The target is a DUF2007 domain-containing protein from Cytophagales.

Target sequence: MDNWQKVFTNNQQHKAEIVKAVLEENDISAVVVSKKDSLYQLGNYEVYVSSENVLSAVKMINDDIHFE

Starting nanobody, numbered sequentially rather than by an antibody scheme: QVQLQESGGGLVQAGGSLRLSCAASGRTFSIKYSGWFRQAPGKEREFVATIDWDGSNTYYTDSVKGRFTISRDNAKNTVYLQMNSLKPDDTAVYYCAADVKRDYLAILEEYFDYWGQGTQVTVSS

In silico complex, binder last:
Amino acid sequence: MDNWQKVFTNNQQHKAEIVKAVLEENDISAVVVSKKDSLYQLGNYEVYVSSENVLSAVKMINDDIHFE
Amino acid sequence: QVQLQESGGGLVQAGGSLRLSCAASGRTFSIKYSGWFRQAPGKEREFVATIDWDGSNTYYTDSVKGRFTISRDNAKNTVYLQMNSLKPDDTAVYYCAADVKRDYLAILEEYFDYWGQGTQVTVSS
């Protein structure tokens, strides 16, 4: 069984969805997981990839995705 | 700014265990990932393990999976590398590193802003 590895986290859903979209455009399967904190806060949004794609995904996030 | 100090290195026989510590000081609240790298004589420095600020995300290079464990104690601002089942090939200077910038998994050397001075680990057969 391949382990899924968290490669990105952010409190804004649209950023996690952009990361997923870029990875999938490049044939890296990715999953966005919403992690809700307590009753009073919006959760974090995490992006996971399979362990075989971790290095490629991290390089792509660093090189191709620029948030301001 | 962040300062890092490694300790716990030494000489150990193959099959043995050693625990490295990395104490952080300064603006430690800014650390996003802490990592361990190692450099054997005549080789490039290589990634070993990384852990995020709350300990929930860890990643290891393949050659140490199942033998090494990275952990953290936030009360002490210290990251540990527990090294079990040591092999002569694990002989290297081990460096602690910290990333203060990224929202993504920190595994490449250029992602880390701060570095310790290194601690020698020697595994004899």

Every structure and binding effect described here is computed, not measured.

What happens when the nanobody takes Asn57Leu in CDR2 with Tyr104Leu and Ile107Trp in CDR3?

Predicted binding is greatly reduced, so the starting design remains the current lead. In it, Asn57 hydrogen-bonds to the target's Gln5 and Lys6 backbone, Tyr104 lies between target Phe8 and a helix, and Ile107 rests on that helix at Leu55 and Val58. Leucine side chains cannot hydrogen-bond, and tryptophan may crowd the helix, but no reliable pose emerges to support either explanation.

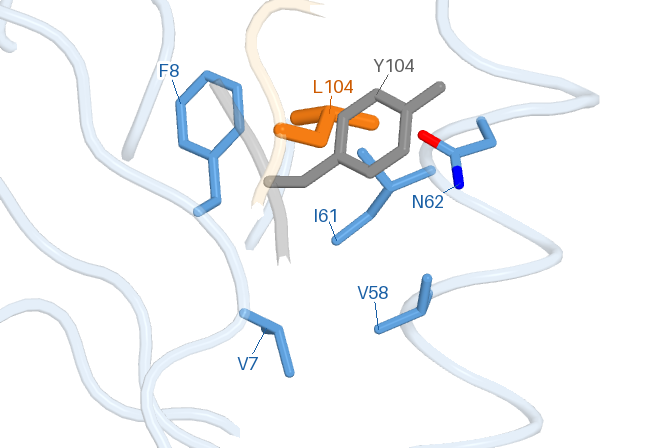
Tyr104Leu, with the old side chain gray, the new one orange, and target residues including Phe8, Val58 and Asn62 blue. Dashes in these pictures mark polar contacts in a single prediction; the text follows the consensus of the predictions, so the two can differ.

How does a design with Asp103Met, Leu105Gln and Ile107Pro, all in CDR3, compare?

It scores far below the current lead and cannot be placed with confidence. Binder Asp103 and Leu105 normally pair backbone to backbone with Thr9 and Val7 of a target strand. Proline may distort this stretch of loop, while methionine forfeits the hydrogen bond to target Asn10 and glutamine brings a polar group to a largely hydrophobic contact.

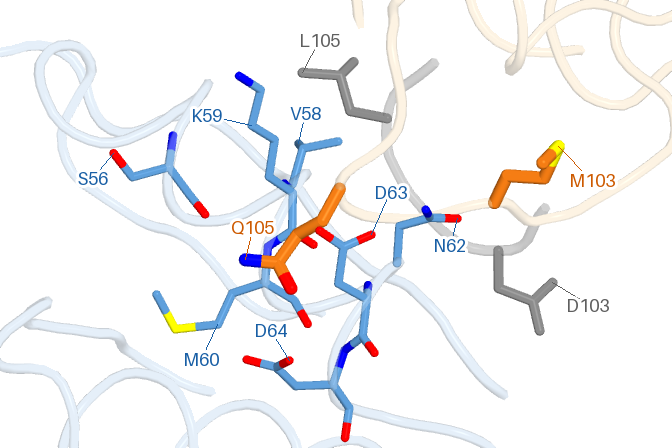
Leu105Gln and Asp103Met, overlaid on the earlier design's pose, with target Val58, Lys59 and Asn62.

What do Asn57Val, Asp103Glu and Tyr104Asp do together?

They are predicted to diminish binding severely, leaving the pose uncertain. The binder's Tyr104 covers target Phe8, Val58 and Ile61, and burying a charged aspartate there would probably be costly. Valine also lacks the amide that Asn57 uses on the target strand, so the loss cannot be assigned to one substitution.

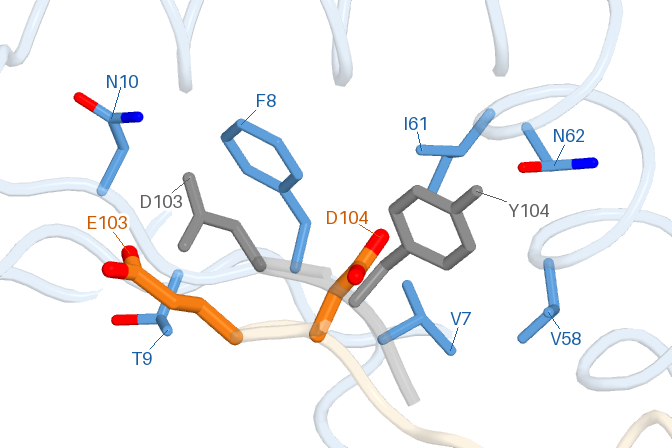
Tyr104Asp and Asp103Glu beside target Phe8, Asn10, Val58 and Ile61.

Where does a design with Tyr59Val, Tyr104Ser and Leu105Trp land?

It lands far below the current lead, with no dependable model of the complex. Binder Tyr59 ordinarily leans on target Gln5 and Val54, and Leu105 fits among target Gln5, Val7 and Val58. Shrinking both tyrosines while enlarging the leucine plausibly leaves gaps in some places and clashes in another.

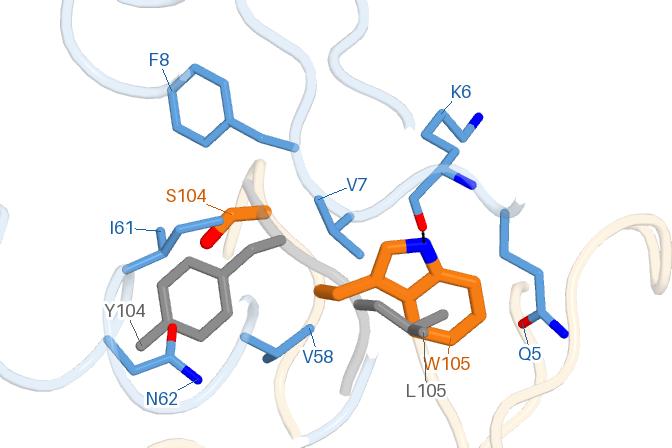
Leu105Trp and Tyr104Ser with target Gln5, Val7, Phe8 and Val58.

What follows from Ser56Phe, Asp103Glu and Tyr104Leu?

Predicted binding is essentially unchanged, and the substitutions are not kept. Glu103 reproduces aspartate's contacts with target Phe8, Thr9 and Asn10. Leu104 stays against the target helix but loses Phe8 and the hydrogen bond to Asn62, while Phe56 makes no lasting contact. Elsewhere, binder Leu108 reaches target Val58 and binder Glu110 bonds to Asn62. These gains may offset the losses, which include binder Thr58's bond to target Gln5.

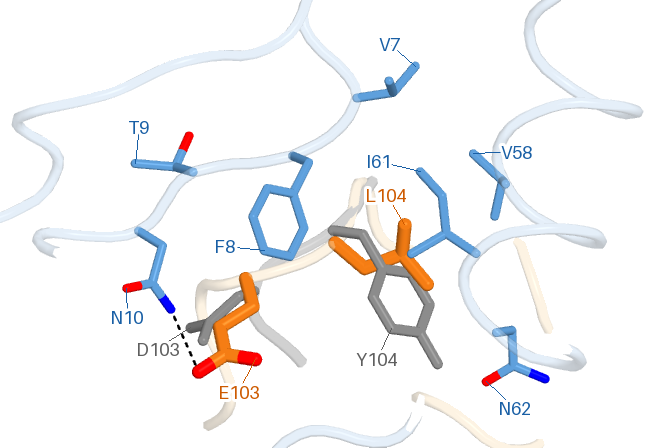
Tyr104Leu and Asp103Glu near target Phe8, Thr9, Asn10 and Asn62.

How does the nanobody respond to Asn57Val, Tyr59Leu and Ile107Val?

Its predicted binding falls sharply, and its position on the target becomes unclear. Val57 cannot offer asparagine's hydrogen bonds, and the smaller side chains at 59 and 107 may cover less of target Val54, Leu55 and Val58. Being hydrophobic is apparently not enough for this set of positions.

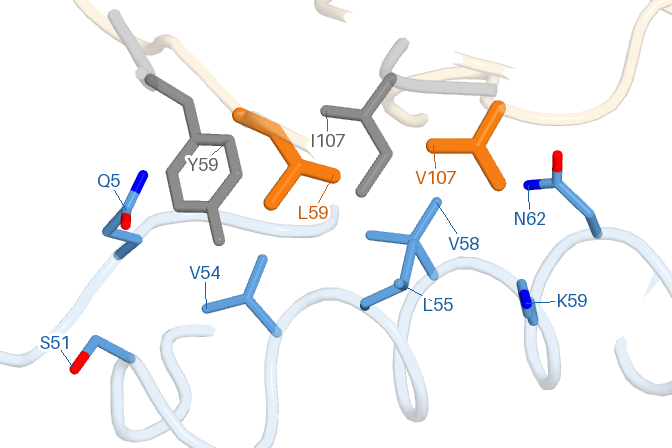
Ile107Val and Tyr59Leu with target Gln5, Val54, Leu55 and Val58.

What is the effect of Ser34Thr in CDR1 with Tyr104Val and Phe112Tyr in CDR3?

Predicted binding is greatly improved, and this design becomes the current lead. Val104 retains hydrophobic contact with target Val58 and Ile61 but gives up Phe8 and Asn62, and binder Arg102 now supplies a hydrogen bond to Asn62. Neither Thr34 nor Tyr112 steadily touches the target. They might help position CDR3, but the contacts alone do not explain so large a gain.

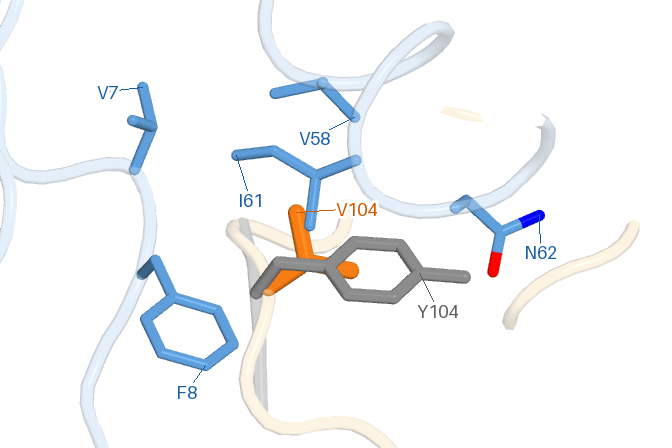
Tyr104Val among target Phe8, Val58, Ile61 and Asn62.

Starting from this lead, what do Asn57Lys, Tyr59Pro and Ile107Glu bring?

They bring a steep drop in predicted binding, with no trustworthy pose. Lys57 would put a positive charge near target Lys6, and Glu107 a negative one on the nonpolar target residues Leu55 and Val58. Proline removes the ring at binder position 59 and constrains its backbone. Any of these could contribute.

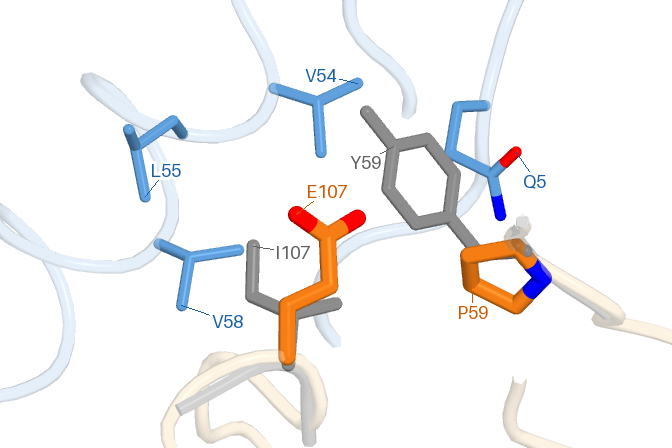
Ile107Glu and Tyr59Pro, superimposed on the earlier design's pose, with target Gln5, Val54, Leu55 and Val58.

How do Asn57Phe, Tyr59Phe and Leu105Ser fare?

The design scores far below the current lead, and its contacts cannot be read reliably. Phe59 preserves an aromatic ring, so the likelier causes are the missing amide at 57 and a serine too small and polar to fill leucine's place between target Val7 and Val58.

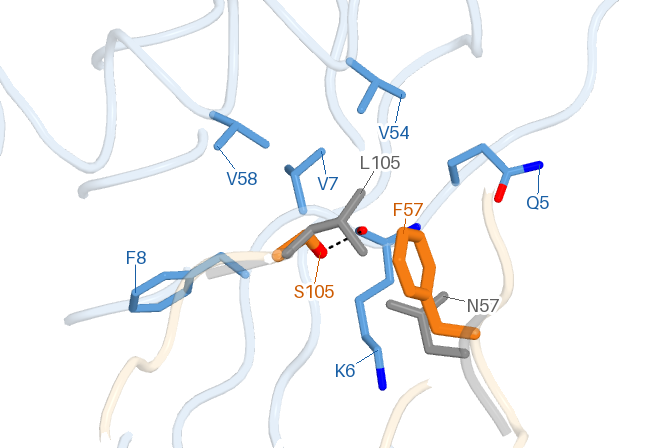
Leu105Ser and Asn57Phe beside target Gln5, Lys6, Val7 and Val58.

What if Thr34Ser is combined with Ala106Ile and Tyr111Asp?

Predicted binding is much reduced, and no convincing complex forms. Of the replaced residues, only Tyr111 consistently touches the target, at Val58 and Asn62. Aspartate would remove that ring and add a charge near a helix that already carries target Asp63. The other substitutions could act indirectly, through loop shape.

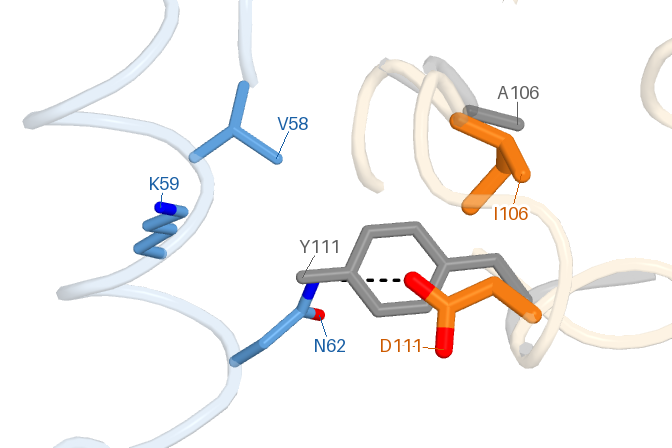
Tyr111Asp and Ala106Ile with target Val58, Lys59 and Asn62.

What comes of Asn57Ile, Thr58Gln and Arg102Thr?

This combination is predicted to diminish binding greatly. Ile57 still lies against target Lys6 but makes no hydrogen bonds, Gln58 only grazes target Gln5 where threonine's backbone bonded to it, and Thr102 drops the bond to target Asn62. Binder Ser56 also loses a bond to Lys6. Binder Leu108 and Glu110 gain helix contacts, but these apparently cannot compensate for CDR2's lost hydrogen bonds.

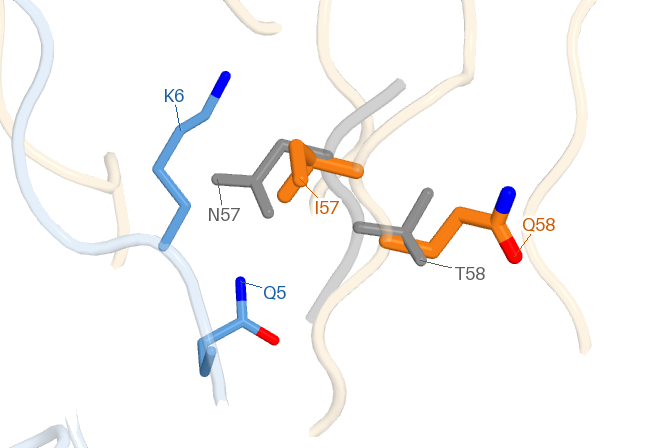
Asn57Ile and Thr58Gln next to target Gln5 and Lys6.

How does a design carrying Tyr59Trp, Asp103Ser and Tyr111Phe score?

It scores below the current lead. Trp59 keeps tyrosine's contacts and adds target Ser51, and Phe111 sits much as tyrosine did. Ser103 preserves the backbone pairing with target Thr9 but trades the hydrogen bond to Asn10 for another to the Thr9 backbone. That trade may matter, as may binder Arg102 and Leu105 losing touch with target Asn62 and Val58, respectively.

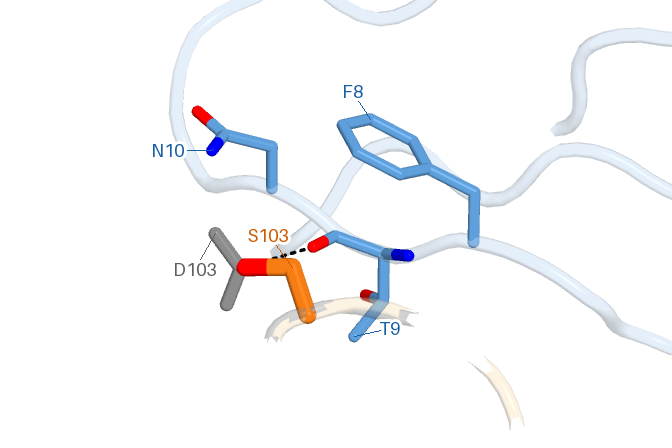
Asp103Ser alongside target Phe8, Thr9 and Asn10.

What do Thr58His, Tyr59Met and Leu105Ile change?

Predicted binding is reduced. His58 keeps the bond to target Gln5, which runs through the binder's backbone, and Met59 touches the same residues as tyrosine. Ile105 still pairs with target Val7 but no longer reaches Val58. Leucine's shape may bridge strand and helix better, although this design does not isolate it.

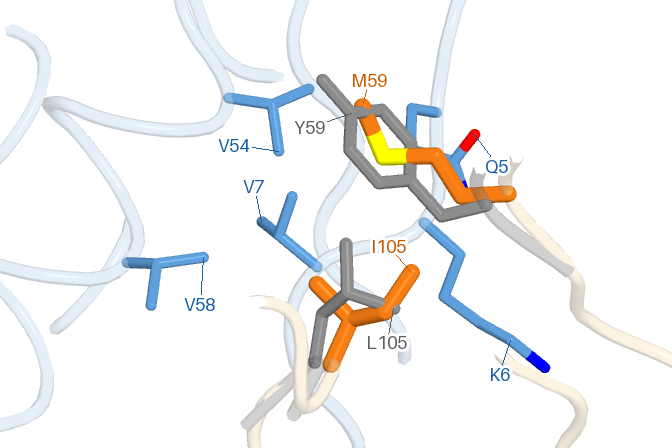
Leu105Ile and Tyr59Met with target Gln5, Val7, Val54 and Val58.

What happens with Arg102His, Val104Tyr and Tyr111Asn?

The set is predicted to boost binding and is carried forward as the current lead. Tyr104 regains target Phe8 and its hydrogen bond to Asn62. His102 gives up arginine's bond to Asn62, but binder Asn111 and Glu110 now bond to that residue. Binder Leu108 settles against target Val58 and Asn62, perhaps using room vacated by Tyr111. Together these gains seem to outweigh a lost salt bridge between binder Asp52 and target Lys6.

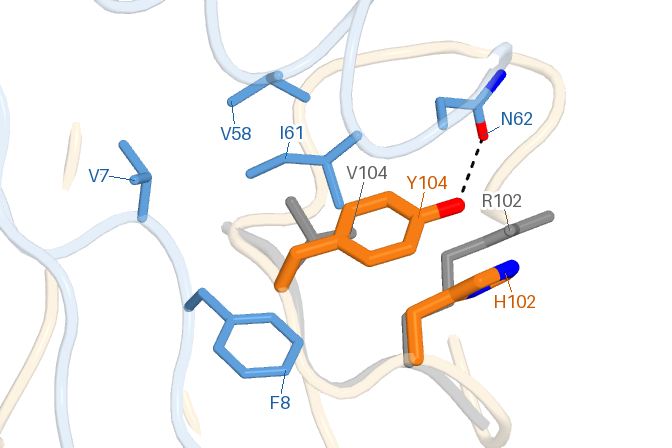
Val104Tyr and Arg102His with target Phe8, Val58, Ile61 and Asn62.

How does this lead take Tyr59Gln, Leu105Ile and Leu108Ile?

Predicted binding drops greatly, and the pose is unresolved. In the lead, Leu108 lies along target Val58, Lys59 and Asn62, while Leu105 also meets Val58. Isoleucine branches closer to the backbone and may fit these sites less well despite its similar chemistry. Glutamine meanwhile removes the ring that rests on target Val54.

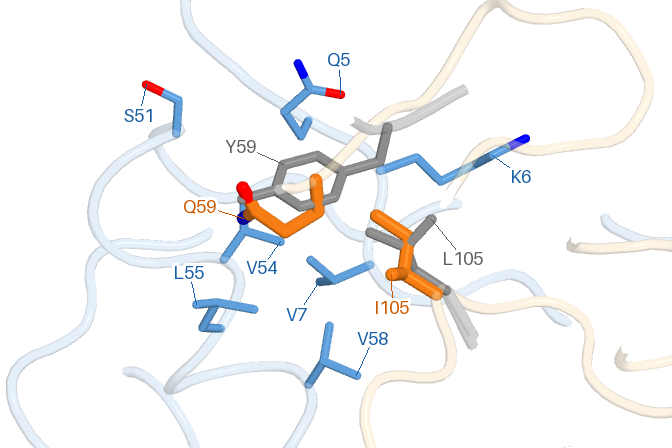
Leu105Ile and Tyr59Gln near target Gln5, Val7, Val54 and Val58.

Where do Asn57Leu, Leu105Gln and Ile107Val leave the design?

They leave it far below the current lead, without a credible binding arrangement. Position 57 becomes nonpolar where it made hydrogen bonds, and position 105 becomes polar where it met target valines, so both probably mismatch their surroundings. Val107 may also reach less of target Leu55.

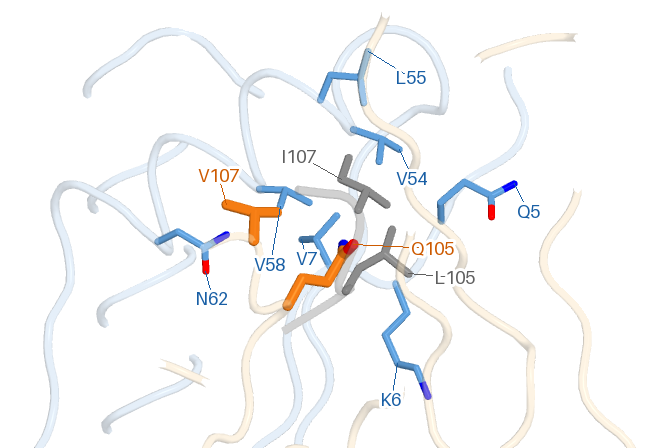
Leu105Gln and Ile107Val with target Val7, Leu55 and Val58.

What results from Asp52Ser, Ser56Gly and Asn57Asp, all within CDR2?

Predicted binding is reduced. Asp57 forms a salt bridge with target Lys6, but asparagine's hydrogen bonds disappear, as does binder Thr58's bond to target Gln5. Positions 52 and 56 lose only glancing contact with Lys6. Aspartate's side chain cannot donate a hydrogen bond as an amide does, and the charge pair appears to be an inadequate replacement.

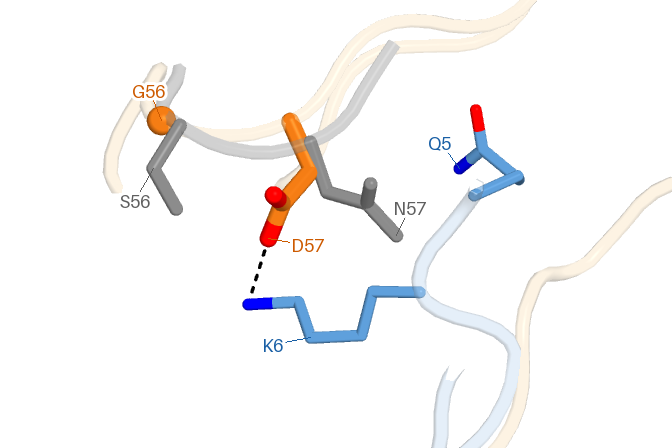
Asn57Asp and Ser56Gly beside target Gln5 and Lys6.

And what if Asn57Asp comes with Tyr104Leu and Leu105Ala?

That design scores far below the current lead. Asp57 again exchanges its hydrogen bonds for the salt bridge, and Leu104 loses target Phe8 and the bond to Asn62. Ala105 keeps its backbone pairing with target Val7 but falls short of Gln5 and Val58, and binder Asn111 releases Asn62. Since Leu104 appeared earlier in a design with unchanged predicted binding, the damage probably involves its companions.

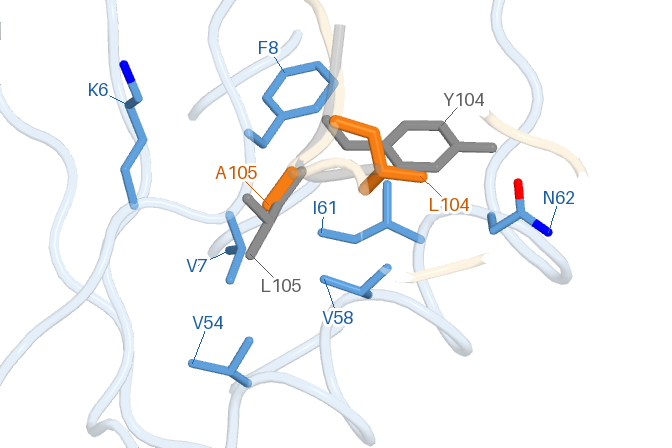
Tyr104Leu and Leu105Ala among target Val7, Phe8, Val58 and Asn62.

What do Thr34Ser, His102Arg and Ala106Val do?

They are predicted to diminish binding greatly, so the current lead stands. None of these positions holds a steady target contact before or after, yet binder Tyr104 and Leu108 both lose contact with target Val58. This suggests an indirect effect on how CDR3 sits, though the responsible substitution is unknown.

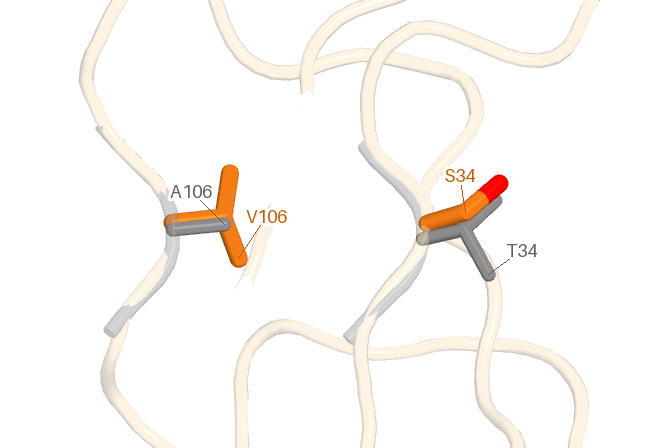
Thr34Ser and Ala106Val, with no target residue near enough to be drawn.

The best design overall therefore carries Ser34Thr, Arg102His, Tyr111Asn and Phe112Tyr, with position 104 back at its original tyrosine. It scores far above the starting nanobody, and its interface is predicted with confidence.

Final sequence: QVQLQESGGGLVQAGGSLRLSCAASGRTFSIKYTGWFRQAPGKEREFVATIDWDGSNTYYTDSVKGRFTISRDNAKNTVYLQMNSLKPDDTAVYYCAADVKHDYLAILEENYDYWGQGTQVTVSS

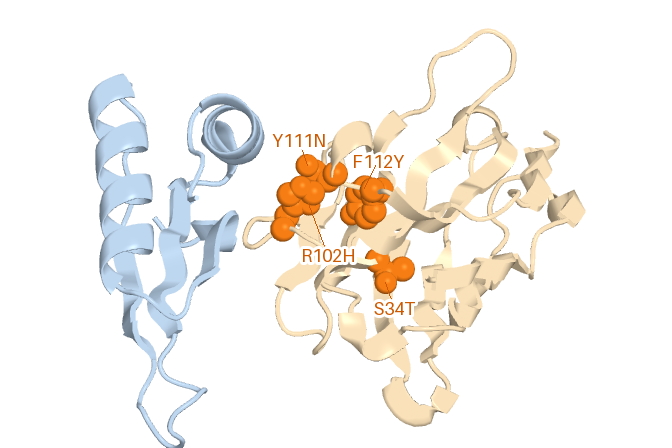
The final complex, with the target pale blue, the binder pale orange and side chains that differ from the start as orange spheres.

The predictions favor a binder that holds both the target strand from Gln5 to Asn10 and the helix from Val54 to Asn62. Along the strand, they favor hydrogen bonds: a neutral amide at binder position 57, backbone bonds from 58, 103 and 105, and an acidic side chain at 103 that reaches target Asn10.

Toward the helix, they favor hydrophobic packing from binder Tyr59, Leu105, Ile107 and Leu108. Position 104 can be valine or leucine in some settings, while tyrosine also reaches target Phe8 and joins binder Glu110 and Asn111 in bonding to target Asn62. Binder Thr34 and Ala106 seem worth retaining even without direct contacts.

Because every substitution comes with others, the cautions apply to combinations. The predictions disfavor designs that replace Asn57, put charged or small polar residues at 104, reshape Leu105, change Ile107, or introduce proline into the contacting loops.